# Minibinder mutations against a type I restriction enzyme R protein domain

The site on this target mixes two kinds of chemistry. Greasy side chains lie along its helices among small polar ones, and the neighbouring loops present backbone groups and acidic residues. A binder has to cover the hydrophobic surface without stranding polar groups that would otherwise hydrogen bond to water.

The target is a bacterial protein containing the N-terminal domain of a type I restriction enzyme R protein, and the binder is an 88-residue minibinder. All structures and binding effects here, however plausible, are computed and not measured.

Target sequence: MNYSLESITEIISNSVSLLQIQQPMLFIQDNDISEETVSTTLHAFLSPNFPEYHLNCEYNRMTDENGNQISKRIHRNPNAKNPSLVLPDIIVHHQEDGRHNLLVIEIKMAWKNREKEEDYNKLIGYTSELRYKYGLYLELGEQGITEMTWFQNGKKI

Starting binder: MRFPEGWTPEEKAEAEENMQEFNDFSLFLRGLREAGYDPVELGMSNKETGLLFLRFKEFMAERGIRNFSEEVDDERVKEFVEEFLASQ

The starting binder has no reliably predicted position on the target. It is the first lead, and each variant is made from the current lead and compared with it.

## M19I

Replacing Met19 in the binder's first helix with isoleucine is predicted to weaken binding. A flexible side chain gives way to a β-branched one that is generally less comfortable in a helix. Neither design docks convincingly, however, so no contact explains the result, and Met19 stays.

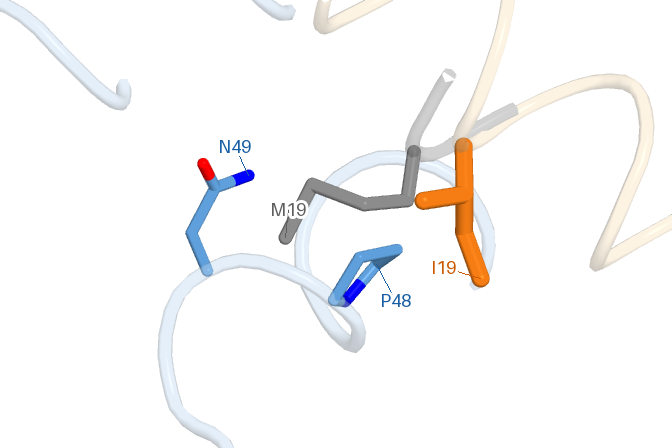
M19I near target Pro48 and Asn49, with the old side chain in gray, the new one in orange and target residues in blue. The close-ups each come from a single predicted structure, whose polar contacts are dashed; the description keeps to bonds found in a majority of the models.

## M1I/E21L/N46R

This variant is less likely to bind, by the model. It alters the binder's N-terminal residue, removes a charge from the first helix and puts a long cation in place of a compact amide in the second. With the pose still uncertain, the loss cannot be traced to any one mutation, and none is kept.

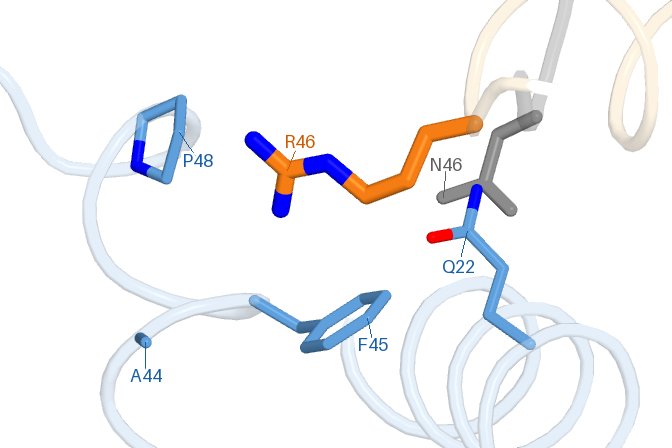
N46R with target Gln22, Ala44, Phe45 and Pro48, the old binder laid onto the new pose.

## R2H/N18E/F25Y

The variant carrying these mutations is predicted to bind worse. The binder loses a positive charge in its N-terminal loop, while its first helix gains a negative charge and a hydroxyl. Again there is no dependable interface to interpret, and the starting design remains the lead.

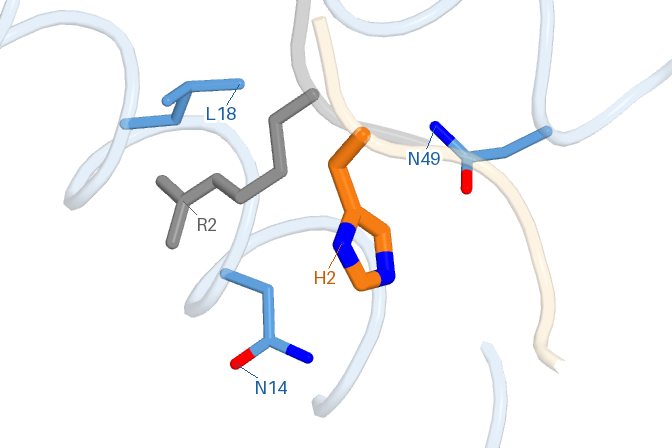
R2H with target Asn14, Leu18 and Asn49, the old binder laid onto the new pose.

## F25I

On its own, F25I is predicted to weaken binding. The binder's position 25 stays hydrophobic, which suggests that greasiness alone is not enough and that shape or helix preference matters. The docking is too uncertain to test that idea, and Phe25 is retained.

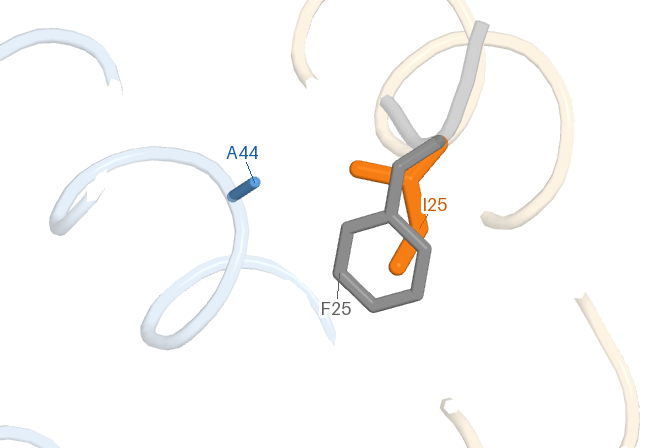
F25I with target Ala44, the old binder laid onto the new pose.

## F22H

With histidine at position 22, the binder is far more likely to bind, by the model. A well-defined pose now appears. Binder His22, in the first helix, rests against target Ser15 and Leu18 and hydrogen bonds to the backbone of target Phe45. Nearby, binder Phe25 lies across target Asn14, Ser17 and Leu18.

Histidine keeps a flat ring while adding polar nitrogens, which plausibly helps settle this sequence on a partly polar surface. That does not establish that the position needs a hydrogen bond. F22H becomes the current lead.

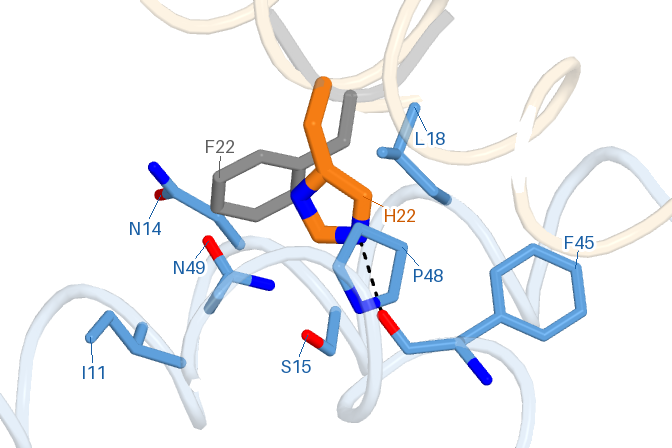
F22H among target Ile11, Asn14, Ser15, Leu18, Phe45, Pro48 and Asn49.

## W7E/E21L/F25W

Together these mutations are predicted to weaken binding greatly. The defined pose is lost, and all three positions touch the target in the lead. Binder Trp7 sits against target His43, binder Glu21 contacts target Leu18 and hydrogen bonds to target Gln22, and binder Phe25 covers target Asn14, Ser17 and Leu18.

Removing a large ring, removing a hydrogen-bonding group or crowding position 25 could each be responsible. The lead is unchanged.

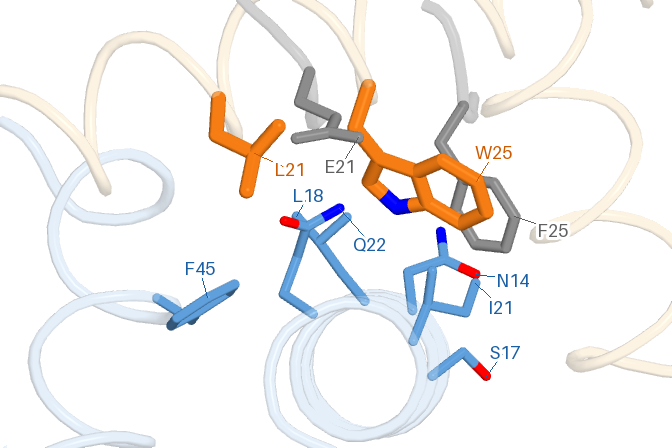
F25W and E21L with target Asn14, Ser17, Leu18, Ile21, Gln22 and Phe45.

## E14Q/E21M/H22F

This combination is predicted to bind better. Binder Met21 gives up the glutamate's hydrogen bond and instead lies against target Leu18 and Gln22. The restored binder Phe22 contacts target Ile11, Asn14, Leu18 and Asn49, without the histidine's backbone hydrogen bond. Binder Gln14 has no consistent partner, and binder Arg2 gains a contact with target Glu52.

The variant differs from the starting design only by E14Q/E21M, so that pair is enough to give a Phe22 binder a defined pose. A likely reason is that methionine suits the surface of target Leu18 better than a carboxylate, although the two mutations are not separated. All three changes carry forward.

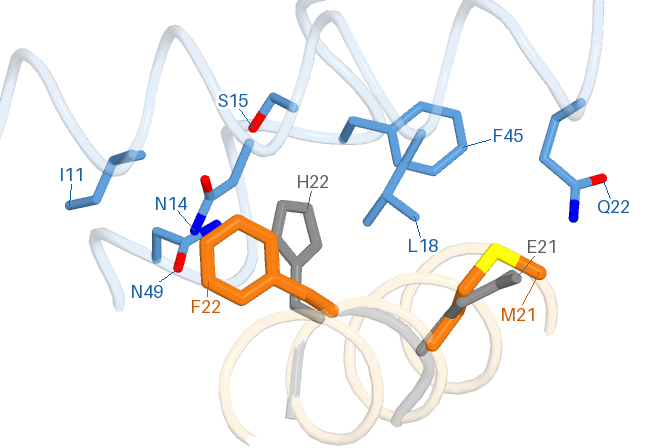
H22F and E21M with target Ile11, Asn14, Ser15, Leu18, Gln22, Phe45 and Asn49.

## P9E/E16R/L32M

Predicted binding is essentially unchanged by these mutations. All lie in the binder's first helix, and none of the positions engages the target consistently before or after. That probably explains why even a charge reversal passes unnoticed. The current lead stays.

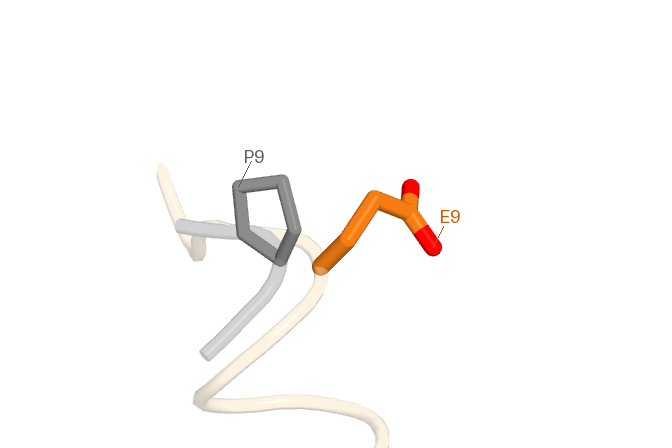
P9E, with no target residue close enough to be drawn.

## M19K/G31S/T49K

These mutations are predicted to strengthen binding. Binder Lys19 leans on target Pro48 as the methionine does, presumably through the hydrocarbon part of its side chain. Binder Lys49, in the second helix, grazes target Ser13 and Ser17, where threonine only brushes Ser17. Binder Ser31 makes no lasting contact, though replacing glycine may steady the first helix.

Elsewhere, binder Arg2 gains a backbone-to-backbone hydrogen bond with target Pro51, while binder Arg33 loses its salt bridge to target Glu10. These modest shifts do not single out a cause. The whole set passes into the new lead.

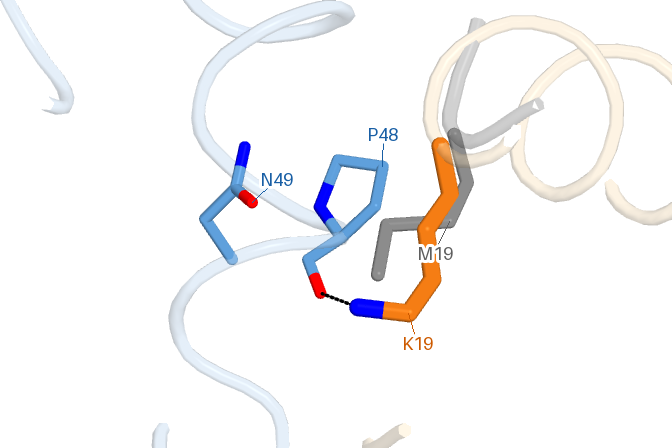
M19K beside target Pro48 and Asn49.

## N18K/K47E/L54M

This variant is about as likely to bind as the lead, by the model. Binder Lys18 touches target Ala44 and Phe45 but lacks the asparagine's hydrogen bond to the Ala44 backbone. Binder Glu47 keeps the contacts with target Gln20 and Gln143 and the backbone pairing with Gln143, losing the backbone hydrogen bond to Gln20. Binder Met54 meets target Ile21 just as leucine does.

Other changes may offset each other. Binder Ser26 gains a hydrogen bond to target Glu10, binder Leu51 replaces Phe53 against target Ile21, and binder Met21 leaves target Gln22. The mutations are not adopted.

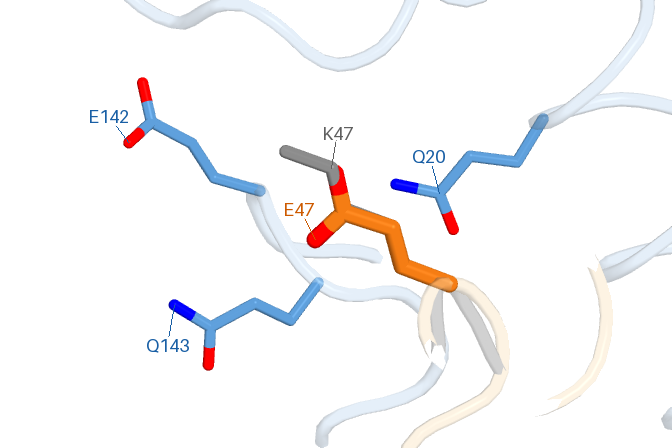
K47E with target Gln20, Glu142 and Gln143.

## F22K/F25Y/S45H

The model rates this variant much less likely to bind. Binder Lys22 abandons the phenylalanine's contacts with target Ile11, Asn14 and Leu18, touching Pro48 and Asn49 instead. Binder Tyr25 keeps its neighbours and adds a hydrogen bond to target Ser17, and binder His45 stays against target Gln143 as serine does. Binder Met21 also leaves target Gln22, while binder Met1 reaches target Ser47.

Uncovering the hydrophobic patch at target Ile11 and Leu18 is the most plausible cost, though the other mutations may contribute. The added hydrogen bond does not rescue the variant, and the lead stands.

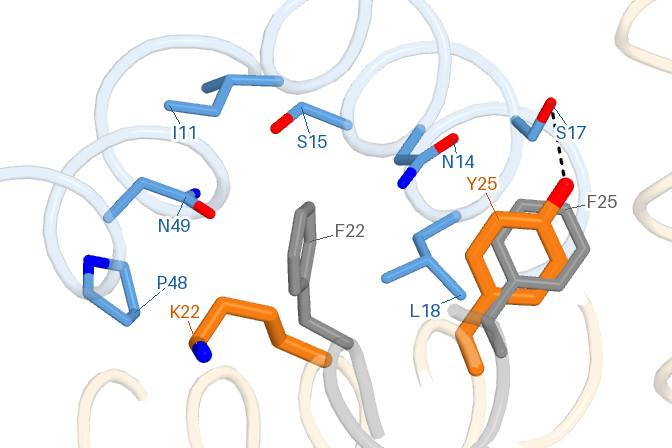
F22K and F25Y with target Ile11, Asn14, Ser15, Ser17, Leu18, Pro48 and Asn49.

## T8S/F28L/R30K

These substitutions make no appreciable difference to predicted binding. Binder position 8 is in a loop, positions 28 and 30 are in the first helix, and none has a persistent partner on the target. Fairly conservative changes at such sites appear to be tolerated, but they are not carried forward.

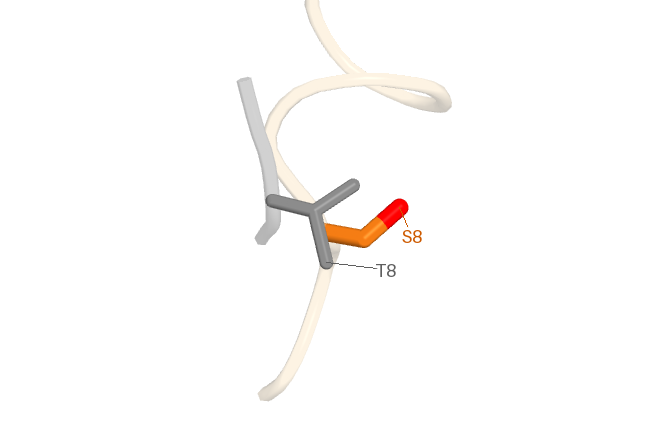
T8S, which has no target residue near enough to be drawn.

## R2L/F25D/L29F

This variant is predicted to bind far worse, and it has no trustworthy pose. In the lead, binder Arg2 lies along target Glu52, Tyr53, His54 and His94. It hydrogen bonds to His54 and to the backbones of Pro51 and Glu52, and forms a salt bridge with target Glu96. Leucine cannot reproduce the polar side-chain interactions.

At the same time, binder Asp25 puts a charge where a ring covers target Leu18, and binder Phe29 enlarges a residue that only skims target Asn14. The first two mutations are the stronger suspects, but neither is isolated. All are discarded.

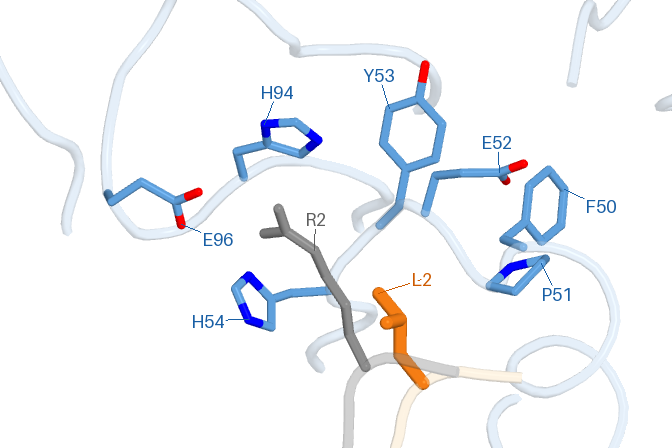
R2L with target Phe50, Pro51, Glu52, Tyr53, His54, His94 and Glu96, the variant laid onto the earlier design's pose.

## N18Q/F25L/K47I

Predicted binding holds roughly level with this set. Binder Gln18 stays against target Phe45 and moves its hydrogen bond from the target's Ala44 backbone to Gln22. Binder Leu25 still covers target Asn14 and Leu18, though not Ser17. Binder Ser26 and Lys49 gain hydrogen bonds to target Glu10 and Ser13, respectively, and binder Met21 loses touch with target Gln22.

Binder Ile47 preserves the lysine's contacts, including the backbone hydrogen bonds to target Gln20 and Gln143. Together with K47E, this suggests that the position works mainly through its backbone. The lead is kept.

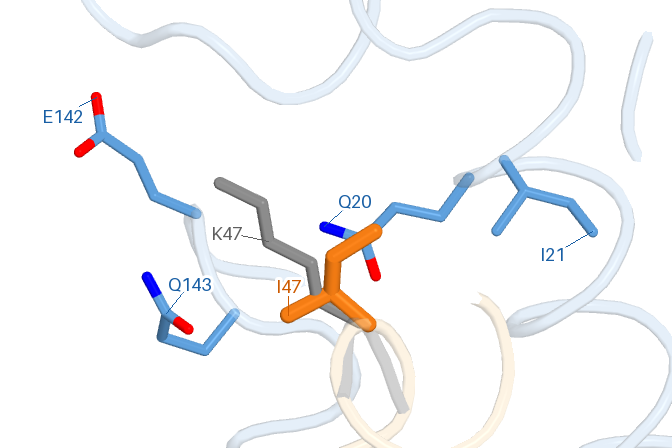
K47I with target Gln20, Ile21, Glu142 and Gln143.

## R2E/F22W/S26T

A large drop in binding is predicted for this variant. Binder Glu2 has only a glancing contact with target Pro51, and the arginine's network is gone. A carboxylate would be expected to be repelled by target Glu52 and Glu96.

Binder Trp22 keeps the phenylalanine's contacts and adds a hydrogen bond to target Asn49. Binder Thr26 brushes target Asn14, where serine also brushes Glu10. The charge reversal is therefore the likeliest cause, although a cost from the larger ring cannot be excluded. The lead does not change.

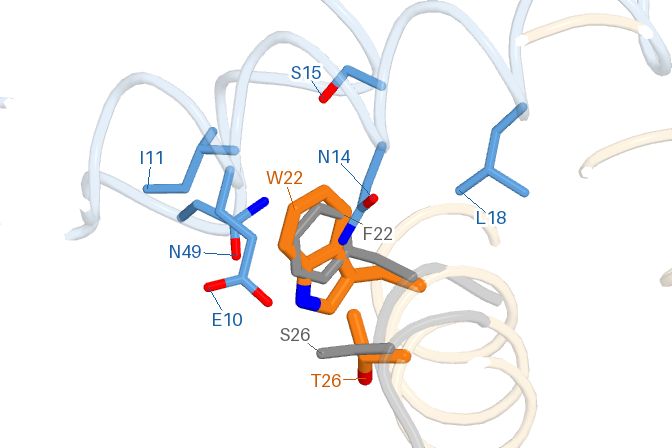
F22W and S26T with target Glu10, Ile11, Asn14, Ser15, Leu18 and Asn49.

## K49E

Reversing the charge at binder position 49 leaves predicted binding about the same. Glutamate hydrogen bonds to target Ser17, replacing the lysine's light contacts with target Ser13 and Ser17, while binder Lys47 loses its backbone hydrogen bond to target Gln20. A positive charge seems unnecessary beside these neutral serines. Lys49 stays.

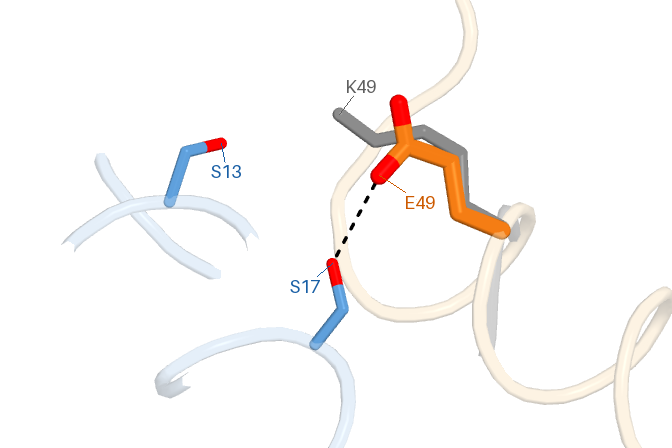
K49E beside target Ser13 and Ser17.

## The final design

The best design overall is the lead reached with M19K/G31S/T49K. It differs from the start by E14Q/M19K/E21M/G31S/T49K, has a confidently modelled interface and is predicted to bind far better.

Final binder: MRFPEGWTPEEKAQAEENKQMFNDFSLFLRSLREAGYDPVELGMSNKEKGLLFLRFKEFMAERGIRNFSEEVDDERVKEFVEEFLASQ

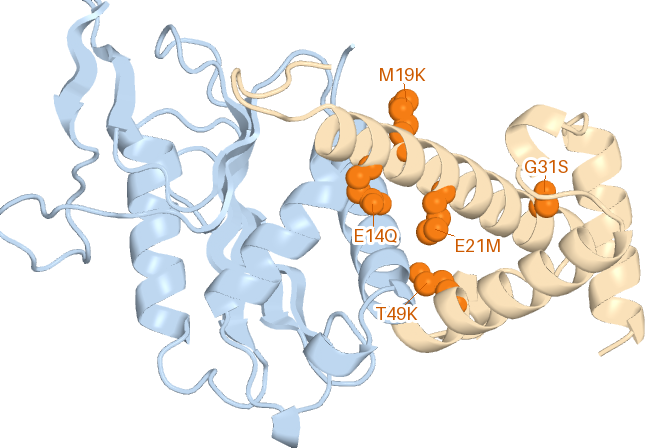
The whole final complex, with the target in pale blue, the binder in pale orange and side chains that differ from the start as orange spheres.

## What this target wants from a binder

The predictions favor hydrophobic cover for target Leu18 and its neighbours, supplied by binder Met21, Phe22 and Phe25, with binder Phe53 and Leu54 against target Ile21. Position 22 does well with a ring, either histidine or phenylalanine depending on the surrounding sequence. Position 25 accepts phenylalanine or, in one combination, leucine.

They also favor polar anchors on either side. Binder Arg2 suits the acidic patch around target Glu52 and Glu96, and every variant replacing it fares worse, though always alongside other mutations. Binder Asn46 hydrogen bonds to target Ser13, Ser17 and Ile145 and pairs its backbone with Gln143, so a compact polar residue looks appropriate, although its only replacement is tried without a defined pose. Binder positions 18, 47 and 49 are more forgiving.

The predictions argue against losing the arginine at position 2, placing charges at 22 or 25, or using isoleucine at 25. Tyrosine and tryptophan at 25, and leucine at 21, appear only in poorer combinations. An added hydrogen bond does not appear to make up for lost hydrophobic cover or a lost charged anchor.